# Mutating a minibinder against a Halomonas DUF1353 protein

The target is a DUF1353 domain-containing protein from Halomonas.

Target sequence: MQVEIPHRLLTTRAPSDAPAPWARHATRWMVASTWVVIADGKRFEIPVGFVFDGSSVPRLLWWLWPPGYAPAWEAACFHDWCYAFGYRRVSKRFADDAFRSIMLRQGARPWIARIFHAAVSRFGRGGW

Starting binder sequence: MSRALRRFLRRIEAIVSLFVAGEEDDEEDSEEFEEDLSNYLVQKFSNFLEGREPKSVYRRIIREIFRRVRQ

Predicted structure:
């Protein structure tokens, strides 16, 4: 999958009362500036105020790569968006493949991206 | 053996299993994975096993797990 990310993801700590039914953890981030991802020629604008916690990533991977691990953090933001709002526009496979492709573009080692992709493919559950 | 060590080994096994479940598997990727994971574990958990050559210990553990998972 081809991925372009013109600008890095900017976040703040999410307000404690921000509505995020897709999030499962107390530690949450909020998109601070509209974030653009172009995946296979499709433009996605992740809006300011989107709250995510990387809950689409199994806990096992957080043990070794915490959500603040930059390549996985950005991939998790886009992936959480797809699972929460994009499931009518893209397939689960598209979202999971995008996770790997975003990680690779953001400097992740291939074996790490492979592990994350296998994990979200096997255990990820979204609107589908 | 401690509960912490058992939990650590189970987690490593799960990581190796996820790598094996990935679609692109060949010998060169497997050797690179073992080396890179060993280096990563040494960096992240340098004191966990309390050994003088922690990379060789992690590498042996990973290889044993890899063999078992591939069976």

Every structure here, and every verdict on whether a mutation helps, harms or leaves binding alone, comes from computation rather than measurement.

## Trial 1

Q: What happens on mutating the binder's aspartate 25 to tyrosine?

A: Predicted binding is about the same, so the starting design stays. Asp25, in helix 1, only grazes target Arg114, and tyrosine finds no lasting partner. Binder Phe19 loses its contacts with Arg114, but new salt bridges, from binder Glu23 and Asp29 to target Arg100 and Arg114 respectively, may compensate.

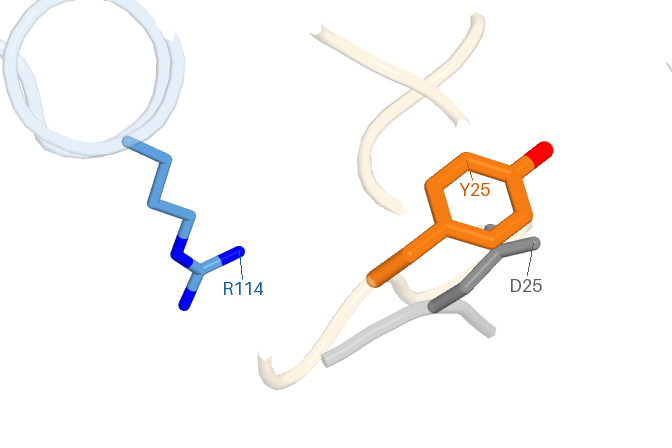
Aspartate 25 to tyrosine near target Arg114, with the old side chain gray, the new one orange and the target blue. These views use one predicted model apiece and draw its polar contacts as dashes; only those that persist from model to model count as bonds in the text.

## Trial 2

Q: How does the binder fare with arginine 11 to tyrosine and phenylalanine 45 to valine?

A: By the model it is about as likely to bind, and neither mutation is kept. In helix 1, Tyr11 rests against target Leu60 and Trp63 as arginine did. In helix 2, the smaller Val45 gives up target Trp63 and Leu64. A new salt bridge between binder Asp26 and target Arg114 may offset that loss.

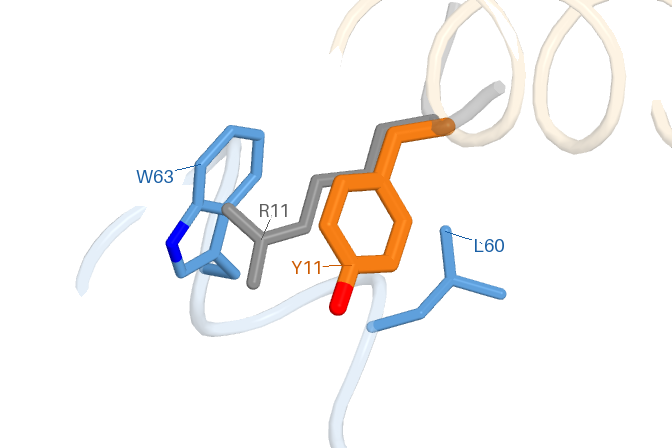
Arginine 11 to tyrosine, beside target Leu60 and Trp63.

## Trial 3

Q: What is the effect of leucine 41 to tyrosine?

A: The variant is expected to be a far weaker binder and is dropped. Leu41, in helix 2, makes only glancing contact with target Leu64. With tyrosine, the binder cannot be placed reliably on the target. Perhaps the larger, more polar side chain disturbs the binder's own packing.

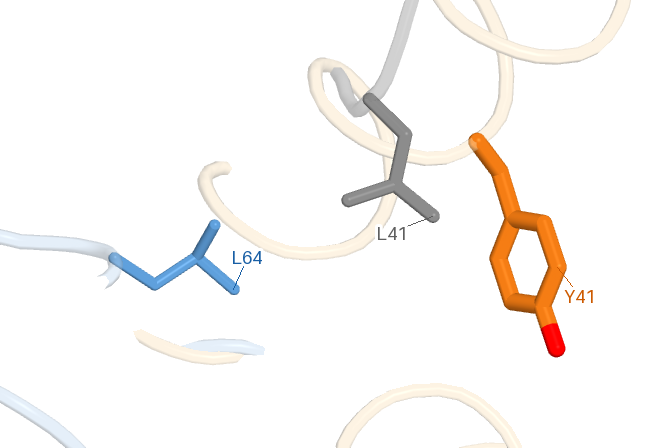
Leucine 41 to tyrosine, overlaid on the earlier design's pose near target Leu64.

## Trial 4

Q: What follows from mutating aspartate 25 to tryptophan?

A: Binding becomes less likely, by the model, so aspartate stays. Both side chains merely brush target Arg114. Binder Phe19 loses its backbone hydrogen bond to that arginine, but this also happens at no net cost in trial 1, so the contacts do not explain the decline.

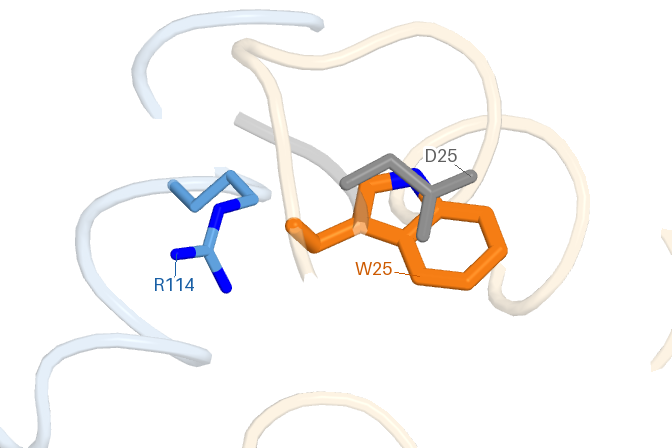
Aspartate 25 to tryptophan, with target Arg114.

## Trial 5

Q: What do alanine 14 to valine and glycine 22 to histidine do together?

A: They give what is expected to be a weaker binder, and both are discarded. In helix 1, Val14 keeps alanine's contact with target Leu60. Where glycine hardly reached target Arg114 and Ala118, His22 lies against both and forms a backbone hydrogen bond to the arginine. Other contacts appear too, yet binder Leu37 leaves target Trp111, a loss that may outweigh the gains.

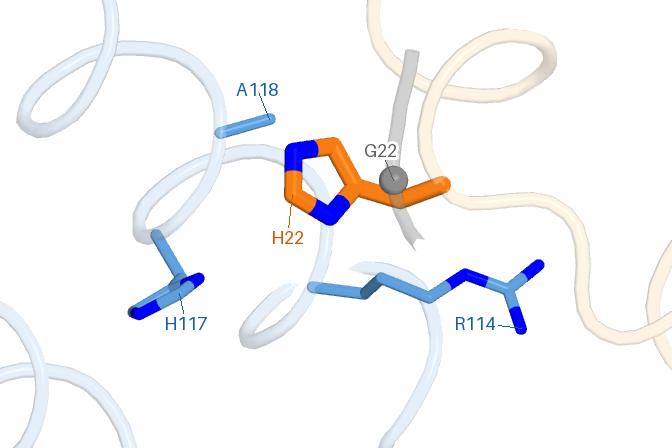
Glycine 22 to histidine, near target Arg114, His117 and Ala118.

## Trial 6

Q: How does the design respond to isoleucine 12 to alanine and phenylalanine 19 to valine?

A: It is far less likely to bind, by the model, and the starting design stands. Ala12 scarcely reaches target Trp63, which isoleucine leaned on. Phe19 spanned target Trp111, Arg114 and Ile115, whereas valine retains only Ile115. Removing hydrophobic bulk from both helix 1 sites probably leaves the target poorly covered, though the share of each mutation is unknown.

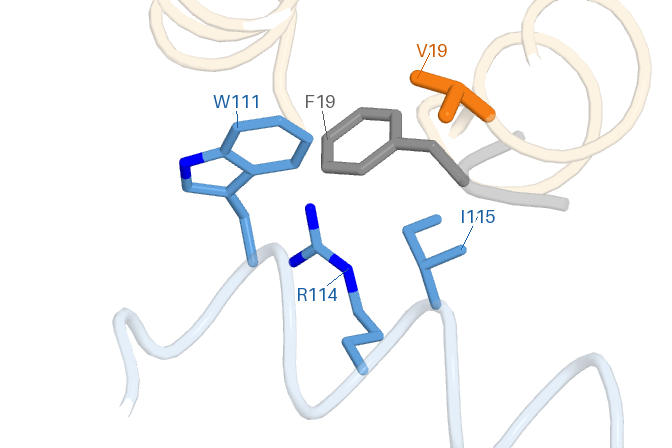
Phenylalanine 19 to valine, with target Trp111, Arg114 and Ile115.

## Trial 7

Q: What comes of arginine 11 to asparagine with isoleucine 15 to leucine?

A: A weaker binder is expected, so the pair is set aside. Asn11 still meets target Leu60 and Trp63, and Leu15 keeps target Leu60, Leu64 and Ile115 while adding Trp65. However, binder Phe8 and Ile12 lose target Trp63, and binder Ala14 loses target Leu60. The new side-chain shapes may shift how this stretch of helix 1 sits.

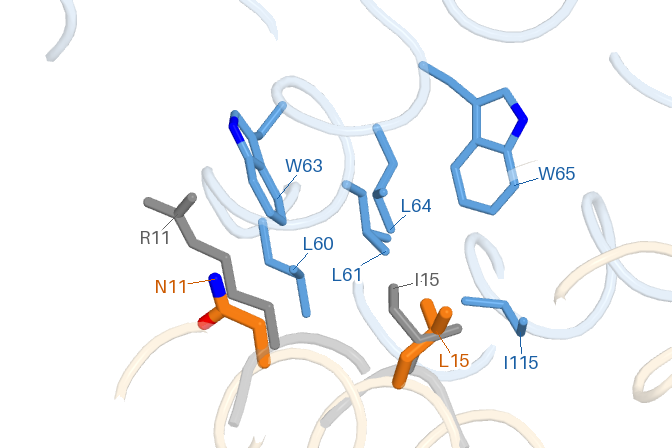
Isoleucine 15 to leucine and arginine 11 to asparagine, among target Leu60, Trp63, Leu64, Trp65 and Ile115.

## Trial 8

Q: What results from phenylalanine 8 to leucine and leucine 37 to tryptophan?

A: The model makes binding much less likely, and neither mutation goes forward. Beforehand, Phe8 in helix 1 touches target Trp63, and Leu37 in helix 2 touches target Trp111. The variant has no dependable bound arrangement. Crowding by the bulky tryptophan is plausible, but its effect is not isolated.

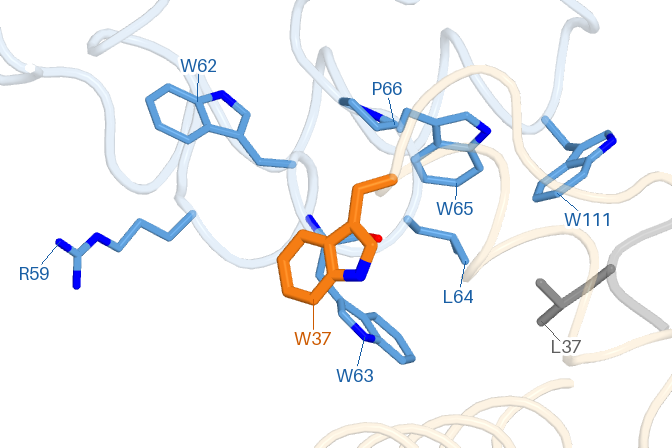
Leucine 37 to tryptophan, superimposed on the earlier design's pose near target Trp63, Leu64, Trp65 and Trp111.

## Trial 9

Q: How do isoleucine 15 to tryptophan and phenylalanine 45 to isoleucine affect the design?

A: It is expected to be a much weaker binder, and both are rejected. Ile15 sits among target Leu60, Leu64 and Ile115, while Phe45 meets target Trp63 and Leu64. The variant's placement is too uncertain to read new contacts from, though tryptophan may be too large for the hydrophobic niche around position 15.

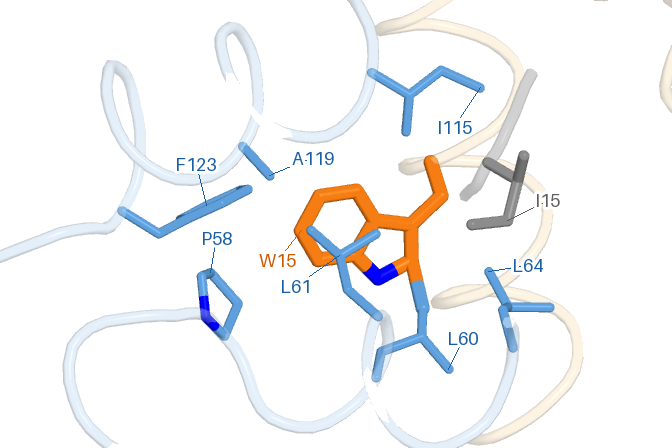
Isoleucine 15 to tryptophan, with target Leu60, Leu61, Leu64, Ile115 and Phe123.

## Trial 10

Q: What happens on mutating leucine 37 to phenylalanine?

A: This variant is expected to be a stronger binder and becomes the best design so far. Leucine reached only target Trp111, whereas Phe37 also reaches target Trp65 and Ile115. Binder Ile15 gains target Trp65 and binder Tyr40 gains target Tyr69, although binder Phe19 lets go of target Arg114. The flat, nonpolar ring seems to fill the space by the two tryptophans more fully.

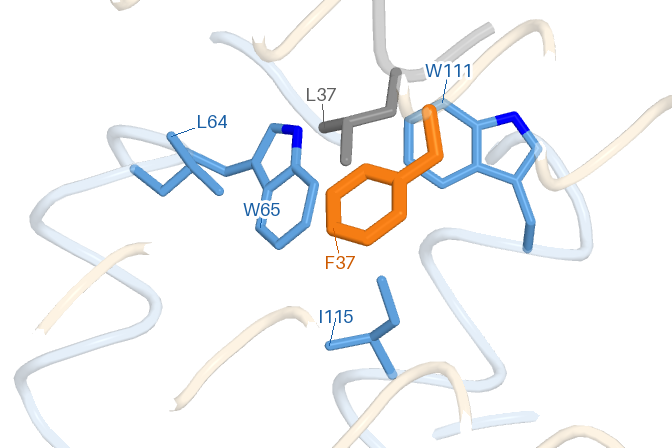
Leucine 37 to phenylalanine, among target Leu64, Trp65, Trp111 and Ile115.

## Trial 11

Q: With Phe37 in place, what do phenylalanine 8 to leucine and serine 30 to glycine do?

A: They make binding less likely, by the model, and are not kept. Leu8 still touches target Trp63, while Gly30 loses serine's faint contact with target Arg114. Binder Ile15 and Phe37 both slip off target Trp65. Either less bulk at position 8 or a flexible glycine in helix 2 could be responsible.

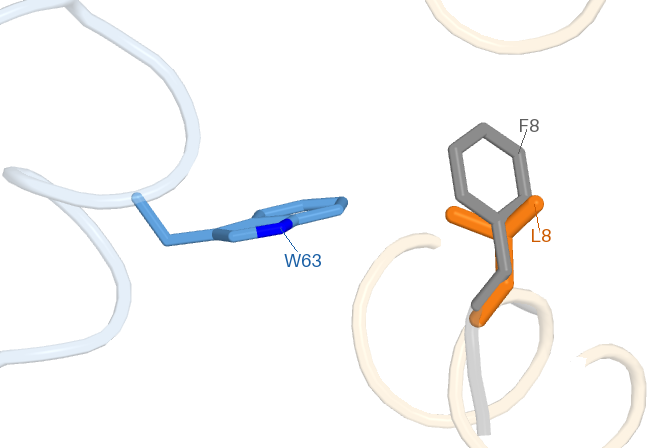
Phenylalanine 8 to leucine, beside target Trp63.

## Trial 12

Q: What is the effect of isoleucine 15 to glycine?

A: A far weaker binder is expected, so isoleucine stays. In the best design so far it nestles against target Leu60, Trp63, Leu64 and Trp65, and with glycine no reliable complex emerges. Glycine has no side chain and favors helices poorly, so it probably leaves a hydrophobic gap and may loosen helix 1.

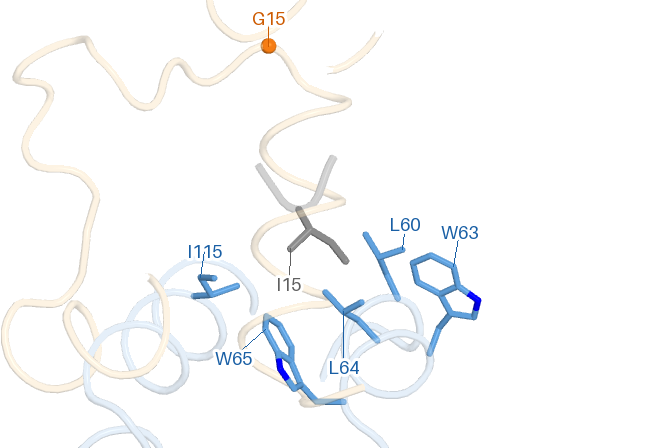
Isoleucine 15 to glycine, overlaid on the earlier design's pose with target Leu60, Trp63, Leu64, Trp65 and Ile115.

## Trial 13

Q: How does the binder fare with aspartate 25 to asparagine and aspartate 36 to lysine?

A: By the model it is less likely to bind, and the pair is dropped. Asn25 loses a marginal contact with target His117. In helix 2, Lys36 lies against target Trp111 as aspartate did, but binder Ile15 and Phe37 lose target Trp65. Lysine may also be repelled by target Arg109, the salt-bridge partner of Asp36 in the starting design.

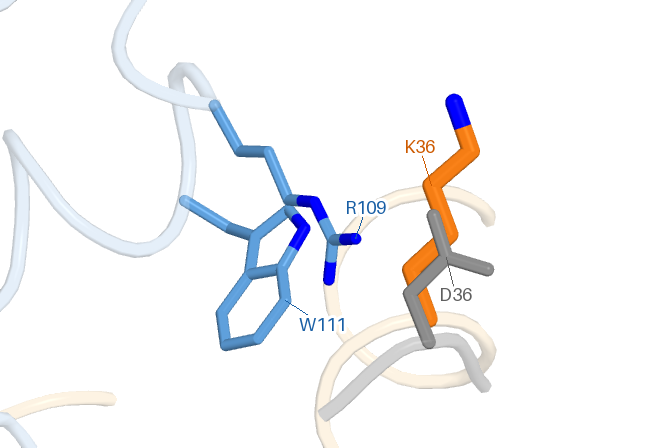
Aspartate 36 to lysine, near target Arg109 and Trp111.

## Trial 14

Q: What comes of phenylalanine 33 to leucine with aspartate 36 to asparagine?

A: The result is expected to be a stronger binder, and both helix 2 mutations join Phe37. Leu33 keeps target Pro110 and Trp111 but releases Arg114, while Asn36 stays on Trp111. Binder Phe19 now settles against target Trp111 and Arg114, and binder Ser30 hydrogen-bonds to Arg114. The smaller leucine may make room for this, though neither mutation is tested alone. The contacts with target Trp65 lost in trials 11 and 13 vanish here too, so their loss need not be decisive.

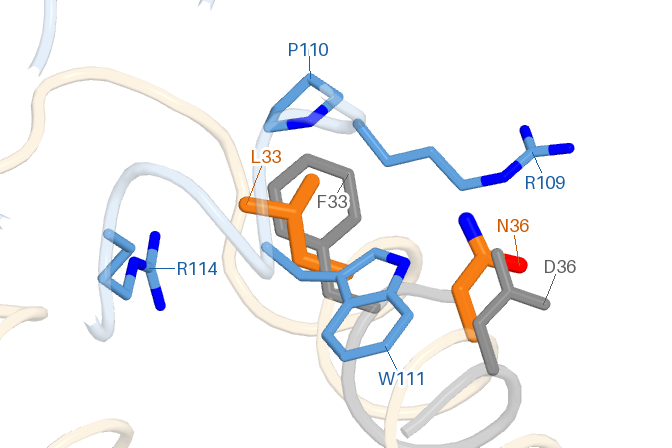
Phenylalanine 33 to leucine and aspartate 36 to asparagine, with target Arg109, Pro110, Trp111 and Arg114.

## Trial 15

Q: What follows from asparagine 36 to tyrosine and phenylalanine 37 to tyrosine?

A: Binding is far less likely, by the model, so neither is adopted. Asn36 and Phe37 both adjoin target Trp111, with Phe37 also on target Ile115, but the variant has no trustworthy position on the target. An added ring at 36 could crowd the tryptophan, or a hydroxyl at 37 could be costly to bury.

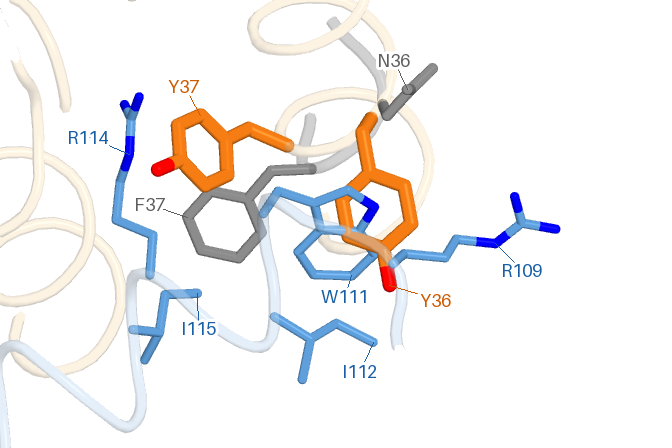
Phenylalanine 37 to tyrosine and asparagine 36 to tyrosine, superimposed on the earlier design's pose near target Arg109, Trp111 and Ile115.

## Trial 16

Q: What do glutamate 28 to tyrosine and phenylalanine 45 to leucine do together?

A: They make the design more likely to bind, by the model, and both are carried forward. In the loop between helices 1 and 2, Tyr28 keeps glutamate's contact with target Pro110 and adds a backbone hydrogen bond to target Arg114. Binder Ala21 gains a backbone hydrogen bond to target Arg122, and binder Glu23 comes to rest against Arg114. Position 45 has no persistent target contact before or after, which suggests, without proving, that the loop mutation matters more.

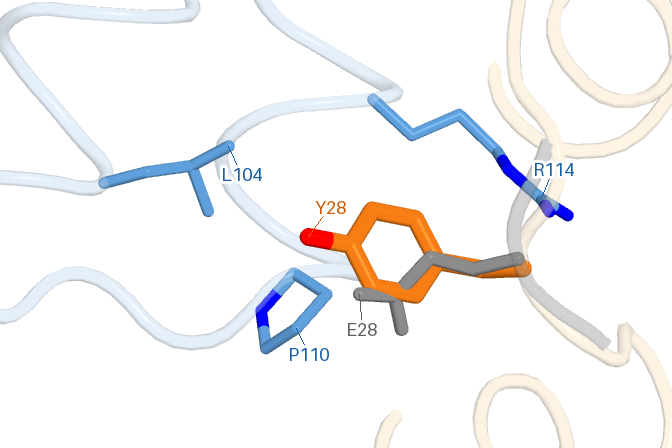
Glutamate 28 to tyrosine, beside target Leu104, Pro110 and Arg114.

## Trial 17

Q: How does the design respond to tyrosine 28 to leucine and phenylalanine 37 to tyrosine?

A: It is expected to be a much weaker binder, and the best design so far is unchanged. Leu28 only skims target Pro110 and Arg114, without the backbone hydrogen bond. Tyr37 keeps target Trp111 and Ile115 but brings a polar hydroxyl to that nonpolar surface. Both Tyr37 variants fare very poorly, which casts suspicion on the hydroxyl, although each carries a second mutation.

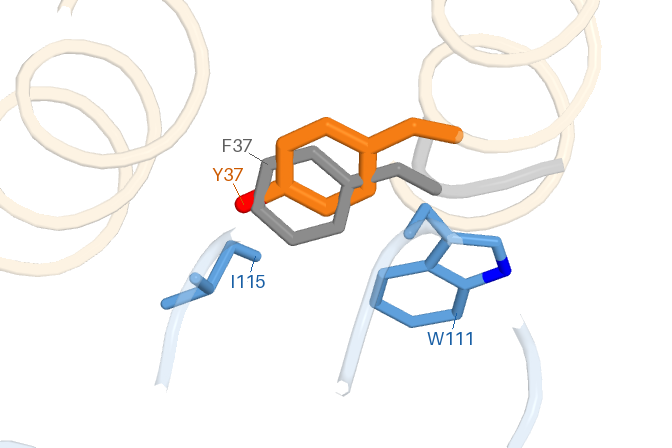
Phenylalanine 37 to tyrosine, with target Trp111 and Ile115.

## Trial 18

Q: What results from glutamate 23 to serine?

A: The model makes this variant less likely to bind, so glutamate stays. Glu23, in helix 1, lies along target Arg114, whereas the short serine only grazes target Arg100 and Arg114. Binder Phe19 and Gly22 gain backbone hydrogen bonds to Arg114, but those from binder Ala21 to target Arg122 and binder Asp25 to target Arg100 disappear. A longer, negative side chain probably suits this cluster of arginines better.

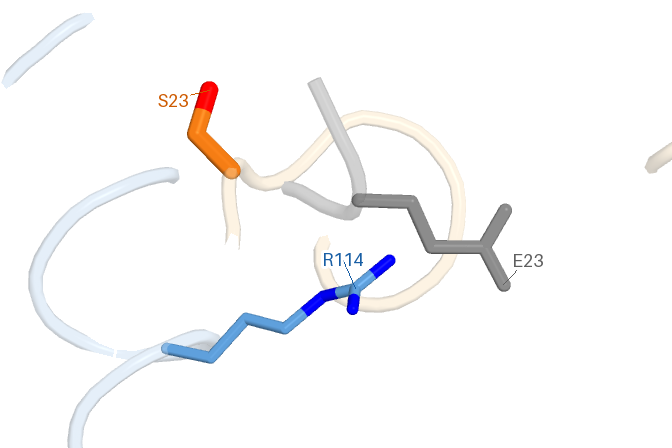
Glutamate 23 to serine, near target Arg114.

## The resulting design

The best design overall comes from trial 16 and is expected to be a far stronger binder than the start, with a confidently predicted interface. It carries glutamate 28 to tyrosine, phenylalanine 33 to leucine, aspartate 36 to asparagine, leucine 37 to phenylalanine and phenylalanine 45 to leucine.

Final binder sequence: MSRALRRFLRRIEAIVSLFVAGEEDDEYDSEELEENFSNYLVQKLSNFLEGREPKSVYRRIIREIFRRVRQ

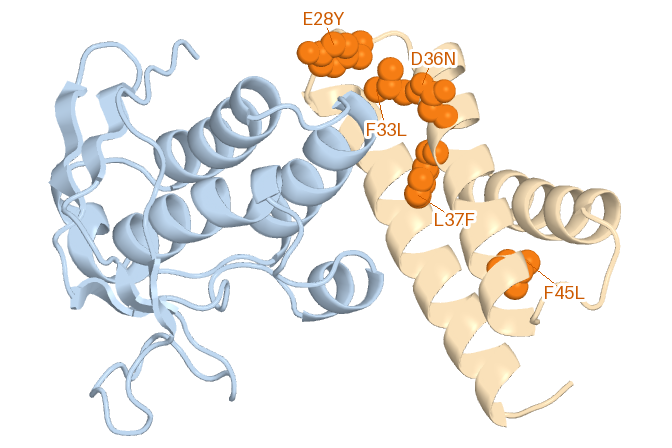
The whole final complex, with the target pale blue, the binder pale orange and side chains that differ from the start as orange spheres.

## What this target wants from a binder

The predictions favor a hydrophobic face built from two helices. On helix 1, binder Phe8, Arg11 and Ile12 cover target Trp63, and binder Ile15 fits among target Leu60, Trp63, Leu64, Trp65 and Ile115. Binder Leu18 and Phe19 extend that face along the target helix running from Trp111 to Phe123. On helix 2, binder Leu33, Phe37 and Tyr40 surround target Trp111. Single mutations give the clearest support to a nonpolar aromatic ring at 37, and to keeping the aliphatic side chains at 15 and 41.

Beside this face, the predictions favor acidic and hydrogen-bonding partners for target Arg100, Arg114 and Arg122. Binder Glu23, Asp25, Asp26 and Ser30 serve here, along with backbone hydrogen bonds involving binder Ala21 and Tyr28.

The predictions argue against glycine at binder position 15, serine at 23, tryptophan at 25 and tyrosine at 41. Less certainly, because the mutations come in pairs, they also disfavor tryptophan at 15, tryptophan or tyrosine at 37, a positive charge at 36, and shrinking positions 12 and 19 together.